# Nanobody design against a bacterial BadF/BadG/BcrA/BcrD-type ATPase domain

The surface covered by this nanobody (VHH) lies near the C-terminus of the target, a bacterial ATPase BadF/BadG/BcrA/BcrD type domain-containing protein. It consists of a helical stretch, a short strand and the adjoining loops. All structures and outcomes here are computed, and none comes from an assay.

Target sequence: MRRAGIDIGSRSIELTIMDGETCEVTERFQAETSIDLASQLRNIQDSYRWDVLVSTGYGRHLSQNILGGETVTEIRAYATSAHHFYSEIELVIDLGGQDTKALLLDPCAGQLLKFEMNDKCSAGTGKFFEMMAATMGLSLDELVAAARRGEKLFEINSTCTVFAESEVISLLTTGASVEDIARAIHESLLSKLVSLLSKVMKADAPSVLFVGGGAKNSTLVALLAEAVCKKIIVPEYPEFFGAYGAALLAKNTL

Starting nanobody: QVQLQESGGGLVQAGGSLRLSCAASGSISDFISMDWDRQAPGKQRELVATIFSSGKTNYADSVKGRFTISRDNAKNTVYLQMNSLKPEDTAVYYCNAFSFSSPLGTASYWGQGTQVTVSS

Structure prediction before any mutation:
């Protein structure tokens, strides 16, 4: 039996296929979410084979309508995959393009004890980095690399991207370096991640599992580890943890 | 892969001092943090001290004011200066490097440990 999990985000789609007996991941697929999402899903259906499908993410209901199967919430999918791959993990943070989530899990049974989410403030999500990179005329990778070389000299305090853009422009006109501005941009998002984590924090937990596409930002990972004084565990495919959780929950209905 | 070798452990009387060293093989310029952990017989491993790539340090409450973690990047070595040692400090001390892994993600790398014994 082949279990499939698909995570339909506003920015990207992740598909995972697992062996139904071992839960070993056998296939992964990722693509940017198309404007014509229905056609994109049909192409995925033509390209991949599964016996049972679970959909999660923003587009899970459209996916169910086109591909069939069941749906689960993102929170349940992340709790499931986090506990499956990291059985003692208690703290999870997911930095997505359009939302950010923090979870507290019971380390024995993996039950969700508490969660907090930001889906209202783009300055607290991965979209913030994309917009600030565009404002500075940099690729996302260039922004990340610049921030690694920067010093913590400036603050960007705005929760609104328009005001944050104005703050960045002001720093440029005062002669601040690209590296120090990039660092300030990272520190701004970092403070929001730390704030979100604090709402679910368990002080004696030694580690945080950092998932979602935002966990690929190596500068942010290092800054977060220092800010919370915990080891920040980033798996090899951090953006797939929604799809992994959905696949793990995919059950034979017969 | 980071390989770590601890040294400087031994037997010391209460009130004495020791300096532990952790030499890393290869480049450690990209590590996120380095730790000293300890494990006493019959107890769980506990974090003693951390040094981050920025130079910021953090200490367990039980060792604050007595222990100092430091780093020499040119020698790829981390140190733990242990002063005013107590019998309760008796443990195997482990060096840990926390770093990015290839191709993506993070991982911990551990040394084999060095014994510290504090006699009364």
């Amino acid at each position: 039996m082949r279990r499939a999990g698909i995570d339909i985000g506003s920015r990207s789609i992740e598909l995972t296929i697992m062996d139904g007996e071992t839960c070993e991941v056998t296939e992964r697929f990722q693509a940017e979410t198309s404007i014509d999402l229905a056609s994109q899903l049909r192409n995925i259906q033509d390209s991949y084979r599964w016996d049972v499908l679970v959909s999660t993410g923003y587009g899970r209901h459209l996916s169910q309508n086109i591909l069939g199967g069941e749906t689960v919430t993102e929170i349940r999918a992340y709790a499931t995959s986090a506990h499956h791959f990291y059985s003692e993990i208690e703290l999870v943070i997911d930095l997505g393009g359009q939302d950010t989530k923090a979870l507290l899990l019971d380390p024995c049974a993996g039950q969700l004890l508490k969660f907090e989410m930001n889906d209202k403030c783009s300055a607290g999500t991965g979209k913030f980095f994309e917009m600030m990179a565009a404002t500075m005329g940099l690729s996302l990778d260039e922004l990340v690399a610049a921030a690694r070389r920067g010093e913590k000299l400036f603050e960007i305090n705005s929760t609104c991207t328009v005001f944050a853009e104005s703050e960045v422009i002001s720093l440029l006109t005062t002669g601040a370096s690209v590296e120090d501005i990039a660092r300030a941009i990272h520190e701004s998002l970092l403070s929001k991640l730390v704030s979100l984590l604090s709402k679910v924090m368990k002080a004696d937990a030694p580690s945080v599992l950092f998932v979602g596409g935002g966990a690929k930002n190596s500068t942010l990972v290092a800054l977060l580890a220092e800010a919370v004084c915990k080891k920040i565990i980033v798996p090899e495919y951090p953006e797939f943890f929604g799809a992994y959780g959905a696949a793990l929950l995919a059950k034979n209905t017969l | 892969q980071v390989q770590l070798q601890e040294s400087g452990g031994g037997l010391v009387q209460a009130g004495g001092s020791l300096r532990l060293s952790c030499a890393a093989s290869g480049s450690i310029s990209d590590f996120i943090s380095m730790d000293w952990d300890r494990q006493a017989p019959g107890k769980q491993r506990e974090l003693v001290a951390t040094i981050f790539s920025s130079g910021k340090t953090n200490y367990a409450d039980s060792v604050k004011g007595r222990f100092t973690i430091s780093r020499d990047n040119a020698k790829n070595t981390v140190y733990l200066q242990m002063n005013s040692l107590k019998p309760e400090d008796t443990a195997v001390y482990y060096c840990n490097a926390f770093s990015f892994s290839s191709p993506l993600g993070t991982a911990s790398y551990w040394g084999q440990g060095t014994q510290v014994t504090v006699s009364s």

Residues are numbered sequentially along each chain, not by an antibody scheme. At the start, the binder's CDR1 and CDR2 meet the target's helix around Ala222 and Glu226, while CDR3 runs along the target from Lys231 to Glu236 and reaches Ser218 and Val221. Each variant is made from, and compared with, the working design, meaning the best so far.

## 1. L104P and T106D

Both mutations are in CDR3. Leu104 rests against the target's Lys216, Glu236 and Pro238, while Thr106 hydrogen-bonds to the backbone of the target's Ile232 and Val234 and packs against Val234.

This variant is predicted to bind far more weakly than the working design, and no reliable pose emerges. Proline restricts the loop, and aspartate brings a charge up against the target's backbone. Either could be responsible.

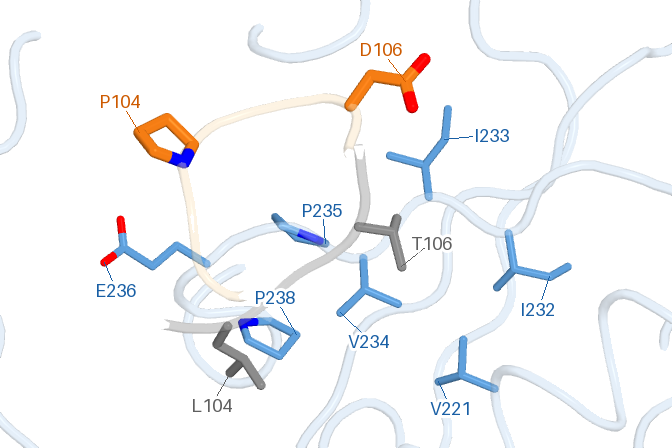
L104P and T106D laid onto the earlier pose near the target's Ile232, Val234 and Glu236, with old side chains gray, new ones orange and target residues blue. The close-ups each come from a single predicted structure, whose polar contacts are dashed; the description keeps to bonds found in a majority of the models.

## 2. F100K

Phe100, in CDR3, lies against Ser218 and Val221 on the target's helix. With lysine here, binding is expected to decrease sharply. The complex has no dependable pose, plausibly because a flexible, charged chain cannot replace a flat ring on this partly nonpolar patch.

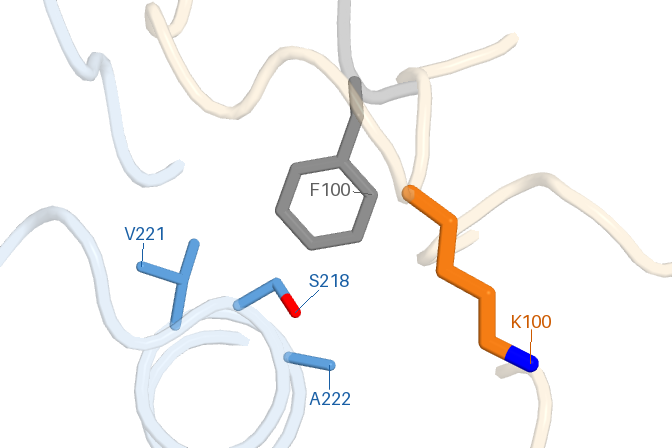
F100K laid onto the earlier pose beside the target's Ser218, Val221 and Ala222.

## 3. I32K

Ile32, in CDR1, packs against the target's Ala222. I32K appears highly detrimental to predicted binding, and the binder's placement becomes uncertain. Alanine offers only a methyl group, so the lysine probably trades a hydrophobic contact for a charge without a partner.

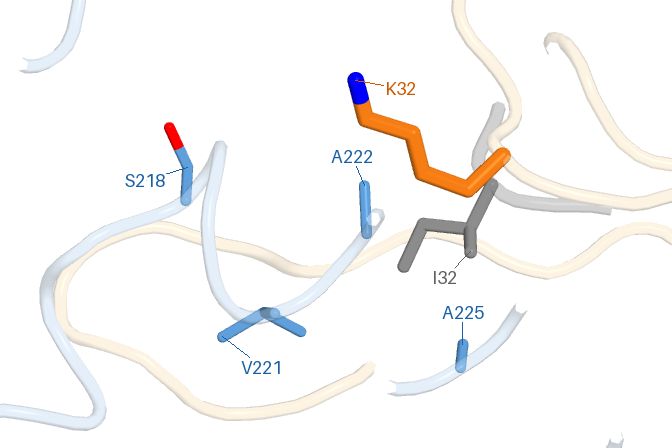
I32K laid onto the earlier pose near the target's Val221, Ala222 and Ala225.

## 4. F98Y

Phe98, in CDR3, sits on the target's Lys231 and Ile232. The F98Y variant's predicted affinity stays about level with the working design, so Phe98 is kept.

Tyrosine retains that packing and hydrogen-bonds to the Ile232 backbone. Elsewhere, the binder's Phe100 gains contacts while its Asn58, Pro103 and Leu104 lose some, and these changes may cancel out.

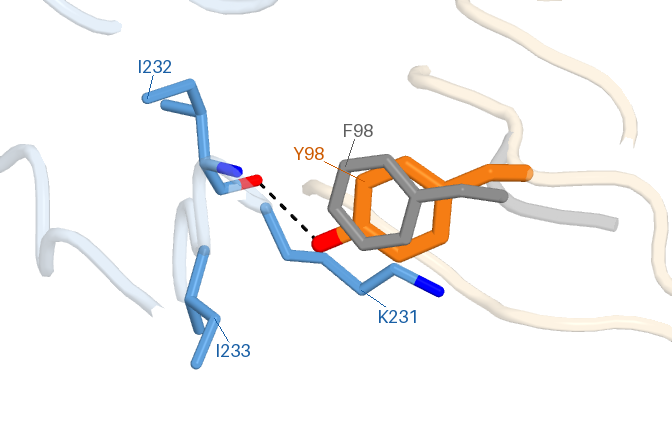
F98Y beside the target's Lys231, Ile232 and Ile233.

## 5. S108Y

Ser108, in CDR3, only grazes the target's Lys231. The binder carrying S108Y underperforms the working design in modelled binding.

The tyrosine packs on Lys231 and hydrogen-bonds to the Ile232 backbone, but the binder's Phe98 loses its contact with Lys231. The rings may compete for the same space, so an added hydrogen bond need not be a net gain.

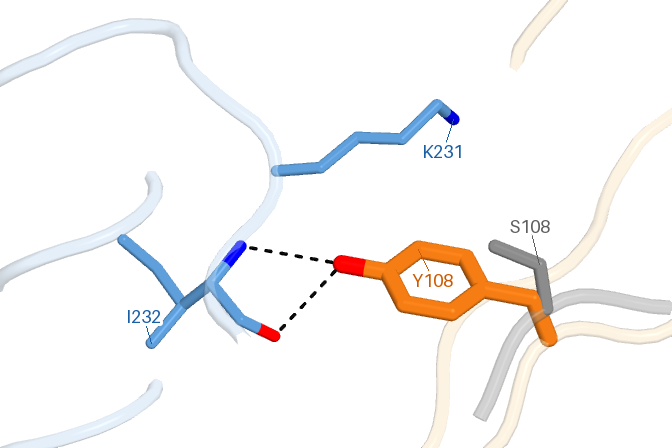
S108Y beside the target's Lys231 and Ile232.

## 6. F100Y

This mutation adds a hydroxyl to the CDR3 ring that contacts the target's Ser218 and Val221. Binding is expected to increase, and F100Y enters the working design.

Tyr100 keeps those contacts, extends to the target's Lys216 and Val234, and hydrogen-bonds to the backbone of Ala215. The hydroxyl likely anchors a ring that already suits the patch, outweighing contacts lost by the binder's Asn58, Pro103 and Leu104.

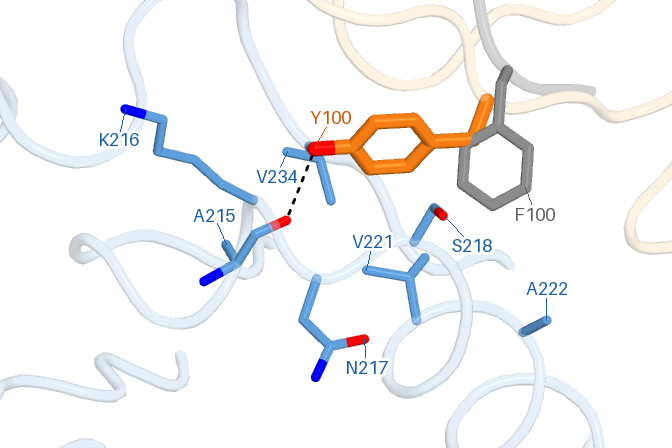
F100Y among the target's Ala215, Lys216, Ser218, Val221 and Val234.

## 7. S101E

Ser101, in CDR3, has no consistent contact with the target. S101E appears beneficial to predicted binding and is carried forward.

Glu101 has no consistent contact either, although the binder's Leu104 now packs against the target's Glu236. The contacts do not readily explain the gain.

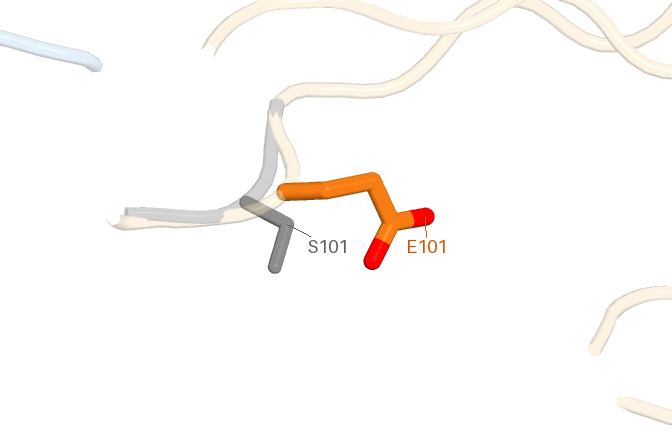
S101E, with no target residue close enough to be drawn.

## 8. D30G

Asp30, in CDR1, makes no lasting contact with the target. The D30G variant's computed affinity roughly matches the working design's, and Asp30 stays. Glycine also remains clear of the target, suggesting that this side chain contributes little.

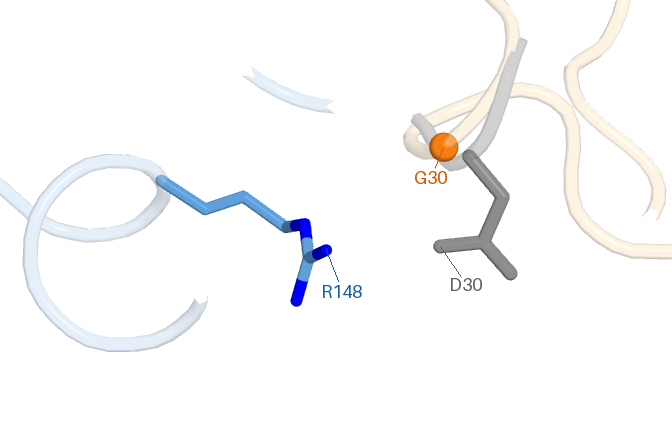
D30G with the target's Arg148.

## 9. T106A

This mutation removes the hydroxyl and methyl of Thr106, the CDR3 residue bonded to the backbone of the target's Ile232 and Val234. The variant falls far short of the working design in predicted binding and yields no reliable pose.

Alanine could still make a main-chain hydrogen bond to Val234, so the loss points to the threonine side chain, whose hydroxyl and packing probably hold CDR3 against the strand.

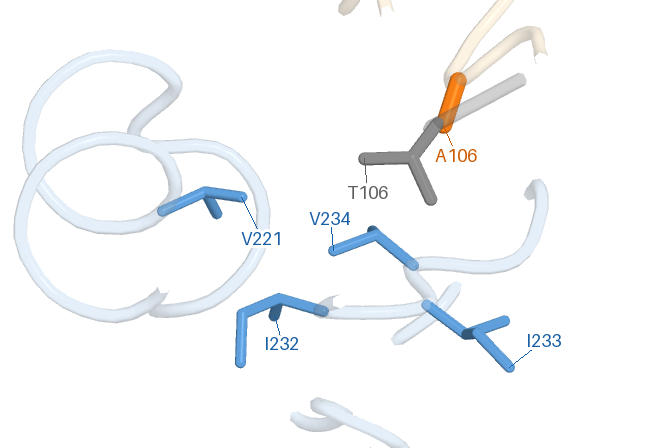
T106A laid onto the earlier pose beside the target's Ile232, Ile233 and Val234.

## 10. S54Y and T106Q

Ser54, in CDR2, hydrogen-bonds to the target's Glu226, and Thr106 bonds to the backbone at the target's Ile232 and Val234. With both replaced, binding is expected to drop steeply.

No trustworthy pose is found. Glutamine may be too long to reproduce threonine's close fit. Since T106A is damaging by itself, this pair says little about tyrosine at position 54.

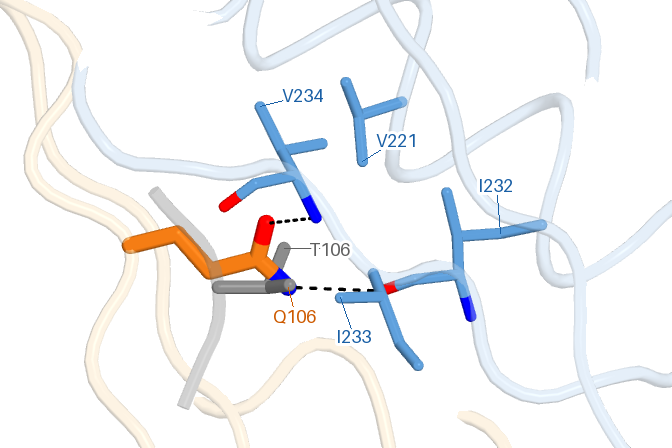
T106Q near the target's Val221, Ile232, Ile233 and Val234.

## 11. D35K

Asp35, assigned to CDR1, forms a salt bridge with the target's Lys231. D35K appears strongly detrimental to modelled binding.

Lys35 lies against Lys231, bringing like charges together. The binder shifts, and despite new hydrogen bonds elsewhere, its Phe98 leaves Lys231 and its Tyr100 loses the bond to the target's Ala215. Repulsion is a likely cause.

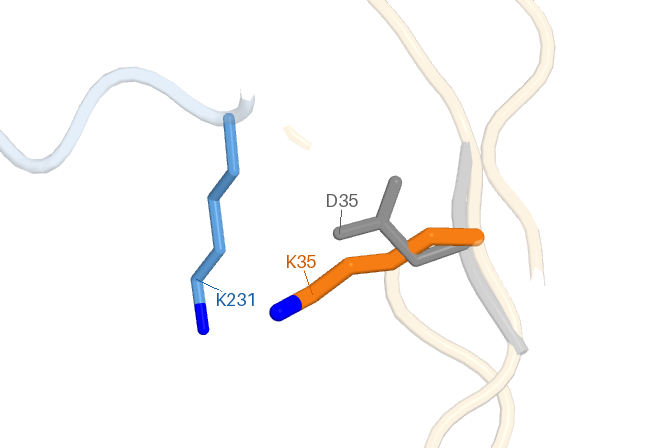
D35K beside the target's Lys231, with the old binder laid onto the new pose.

## 12. S33D

Ser33, in CDR1, just brushes the target's Lys231. The S33D variant's predicted affinity sinks far below the working design's.

Asp33 forms no salt bridge with Lys231 and only skims the target's Ala225. The binder's Glu101 gains a salt bridge with the target's Arg148, but Ile32 leaves Ala222, and Lys56 and Tyr100 lose hydrogen bonds to the target's backbone. An unpaired charge here may unsettle the neighbouring contacts.

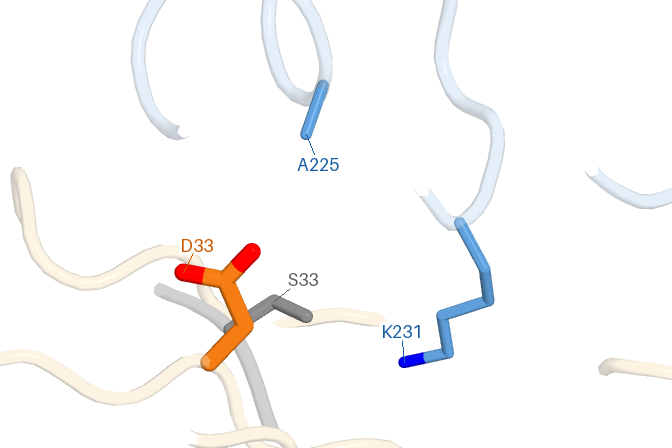
S33D near the target's Ala225 and Lys231.

## 13. Y100S

Tyr100 hydrogen-bonds to the target's Ala215 and packs against Lys216, Ser218, Val221 and Val234. The binder carrying Y100S is predicted to bind much more weakly than the working design.

Serine scarcely reaches Ser218. The pose moves, and the binder's Phe98, Leu104 and Thr106 all lose contacts. A hydroxyl seems of little use without the ring that positions it and fills the space.

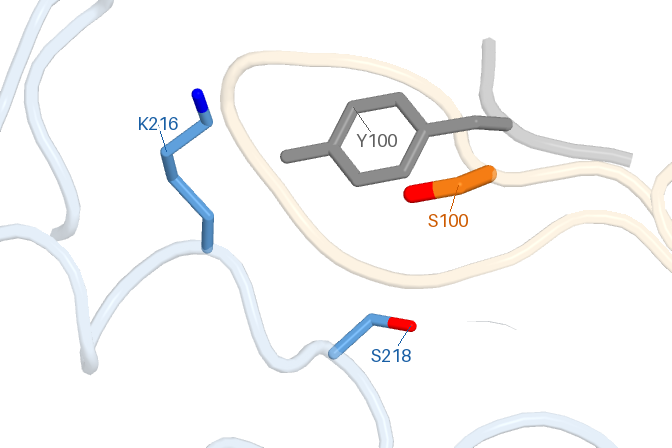
Y100S near the target's Lys216 and Ser218, with the old binder laid onto the new pose.

## 14. D35W and L104R

Asp35 pairs with the target's Lys231, while Leu104 packs on the target's Glu236 and shares a main-chain hydrogen bond with it. Together, the mutations are expected to increase binding, and both join the working design.

Trp35 spreads across the target's Cys229, Lys230 and Lys231. In the binder's framework, Asp37 takes over the salt bridge with Lys231, and Leu47 packs on that lysine and the target's Pro206. Arg104 keeps the main-chain bond but shows no salt bridge with Glu236. Broader packing with the charge still paired could explain the gain, though neither mutation is tested alone.

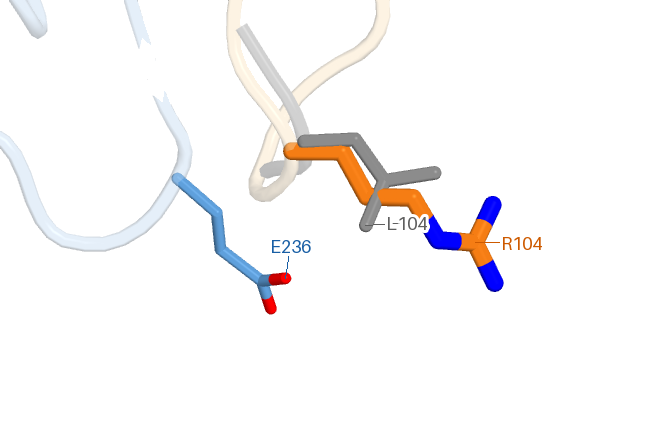
L104R beside the target's Glu236.

## 15. Y100F and R104L

These mutations restore the starting residues at both positions. Tyr100 bonds to the target's Ala215 and packs around Val221, and Arg104 has its main-chain bond to the target's Glu236. The pair appears detrimental to predicted binding and is not kept.

The pose shifts, placing Phe100 on the target's Arg148, Ser218 and Ala222, and Leu104 on Leu140, Asp141 and Lys216. The binder's Asp37 loses its salt bridge. This fits an anchoring role for the tyrosine hydroxyl, but Arg104's share cannot be separated.

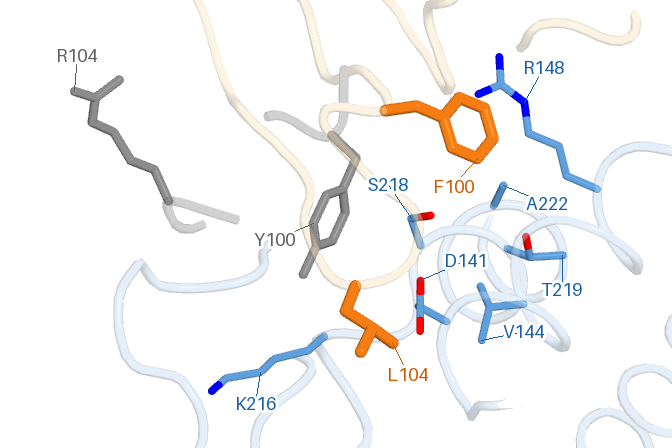
Y100F and R104L near the target's Asp141, Arg148, Lys216, Ser218 and Ala222.

## What the predictions favor

The best design is variant 14, carrying D35W, F100Y, S101E and L104R. It is predicted to bind far better than the starting nanobody, with a confidently modelled interface.

Final nanobody: QVQLQESGGGLVQAGGSLRLSCAASGSISDFISMWWDRQAPGKQRELVATIFSSGKTNYADSVKGRFTISRDNAKNTVYLQMNSLKPEDTAVYYCNAFSYESPRGTASYWGQGTQVTVSS

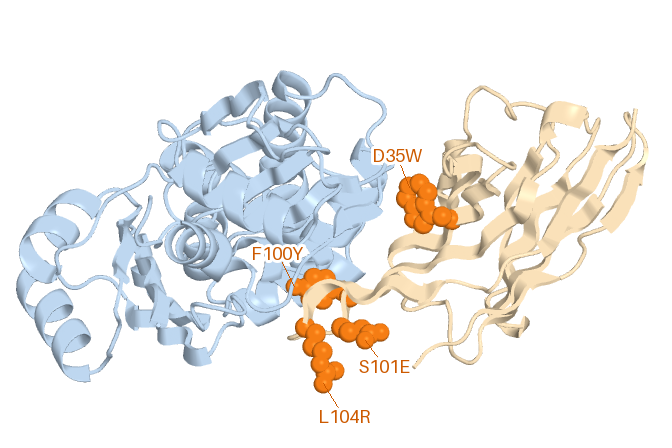
The final complex, with the target pale blue, the binder pale orange and side chains that differ from the start as orange spheres.

The predictions favor a binder that grips both helix and strand. Binder position 100 needs an aromatic ring over the target's Ser218 and Val221, preferably tyrosine, which also reaches the Ala215 backbone. Position 106 favors threonine against the backbone of the target's Ile232 and Val234, and position 32 favors nonpolar isoleucine on Ala222.

The target's Lys231 is best met with an acidic partner and surrounding packing, here from the binder's Asp37, Trp35, Leu47 and Phe98, plus a hydrogen bond from Asn96. The binder's Phe52, Ser54, Lys56 and Asn58 cover the target from Ala225 to Cys229, though their individual importance is untested. Glu101 is favored for unclear reasons, and Arg104 is supported only in combination.

The predictions argue against lysine at binder positions 32, 35 and 100, aspartate at 33, tyrosine at 108, and shrinking the side chains at 100 or 106.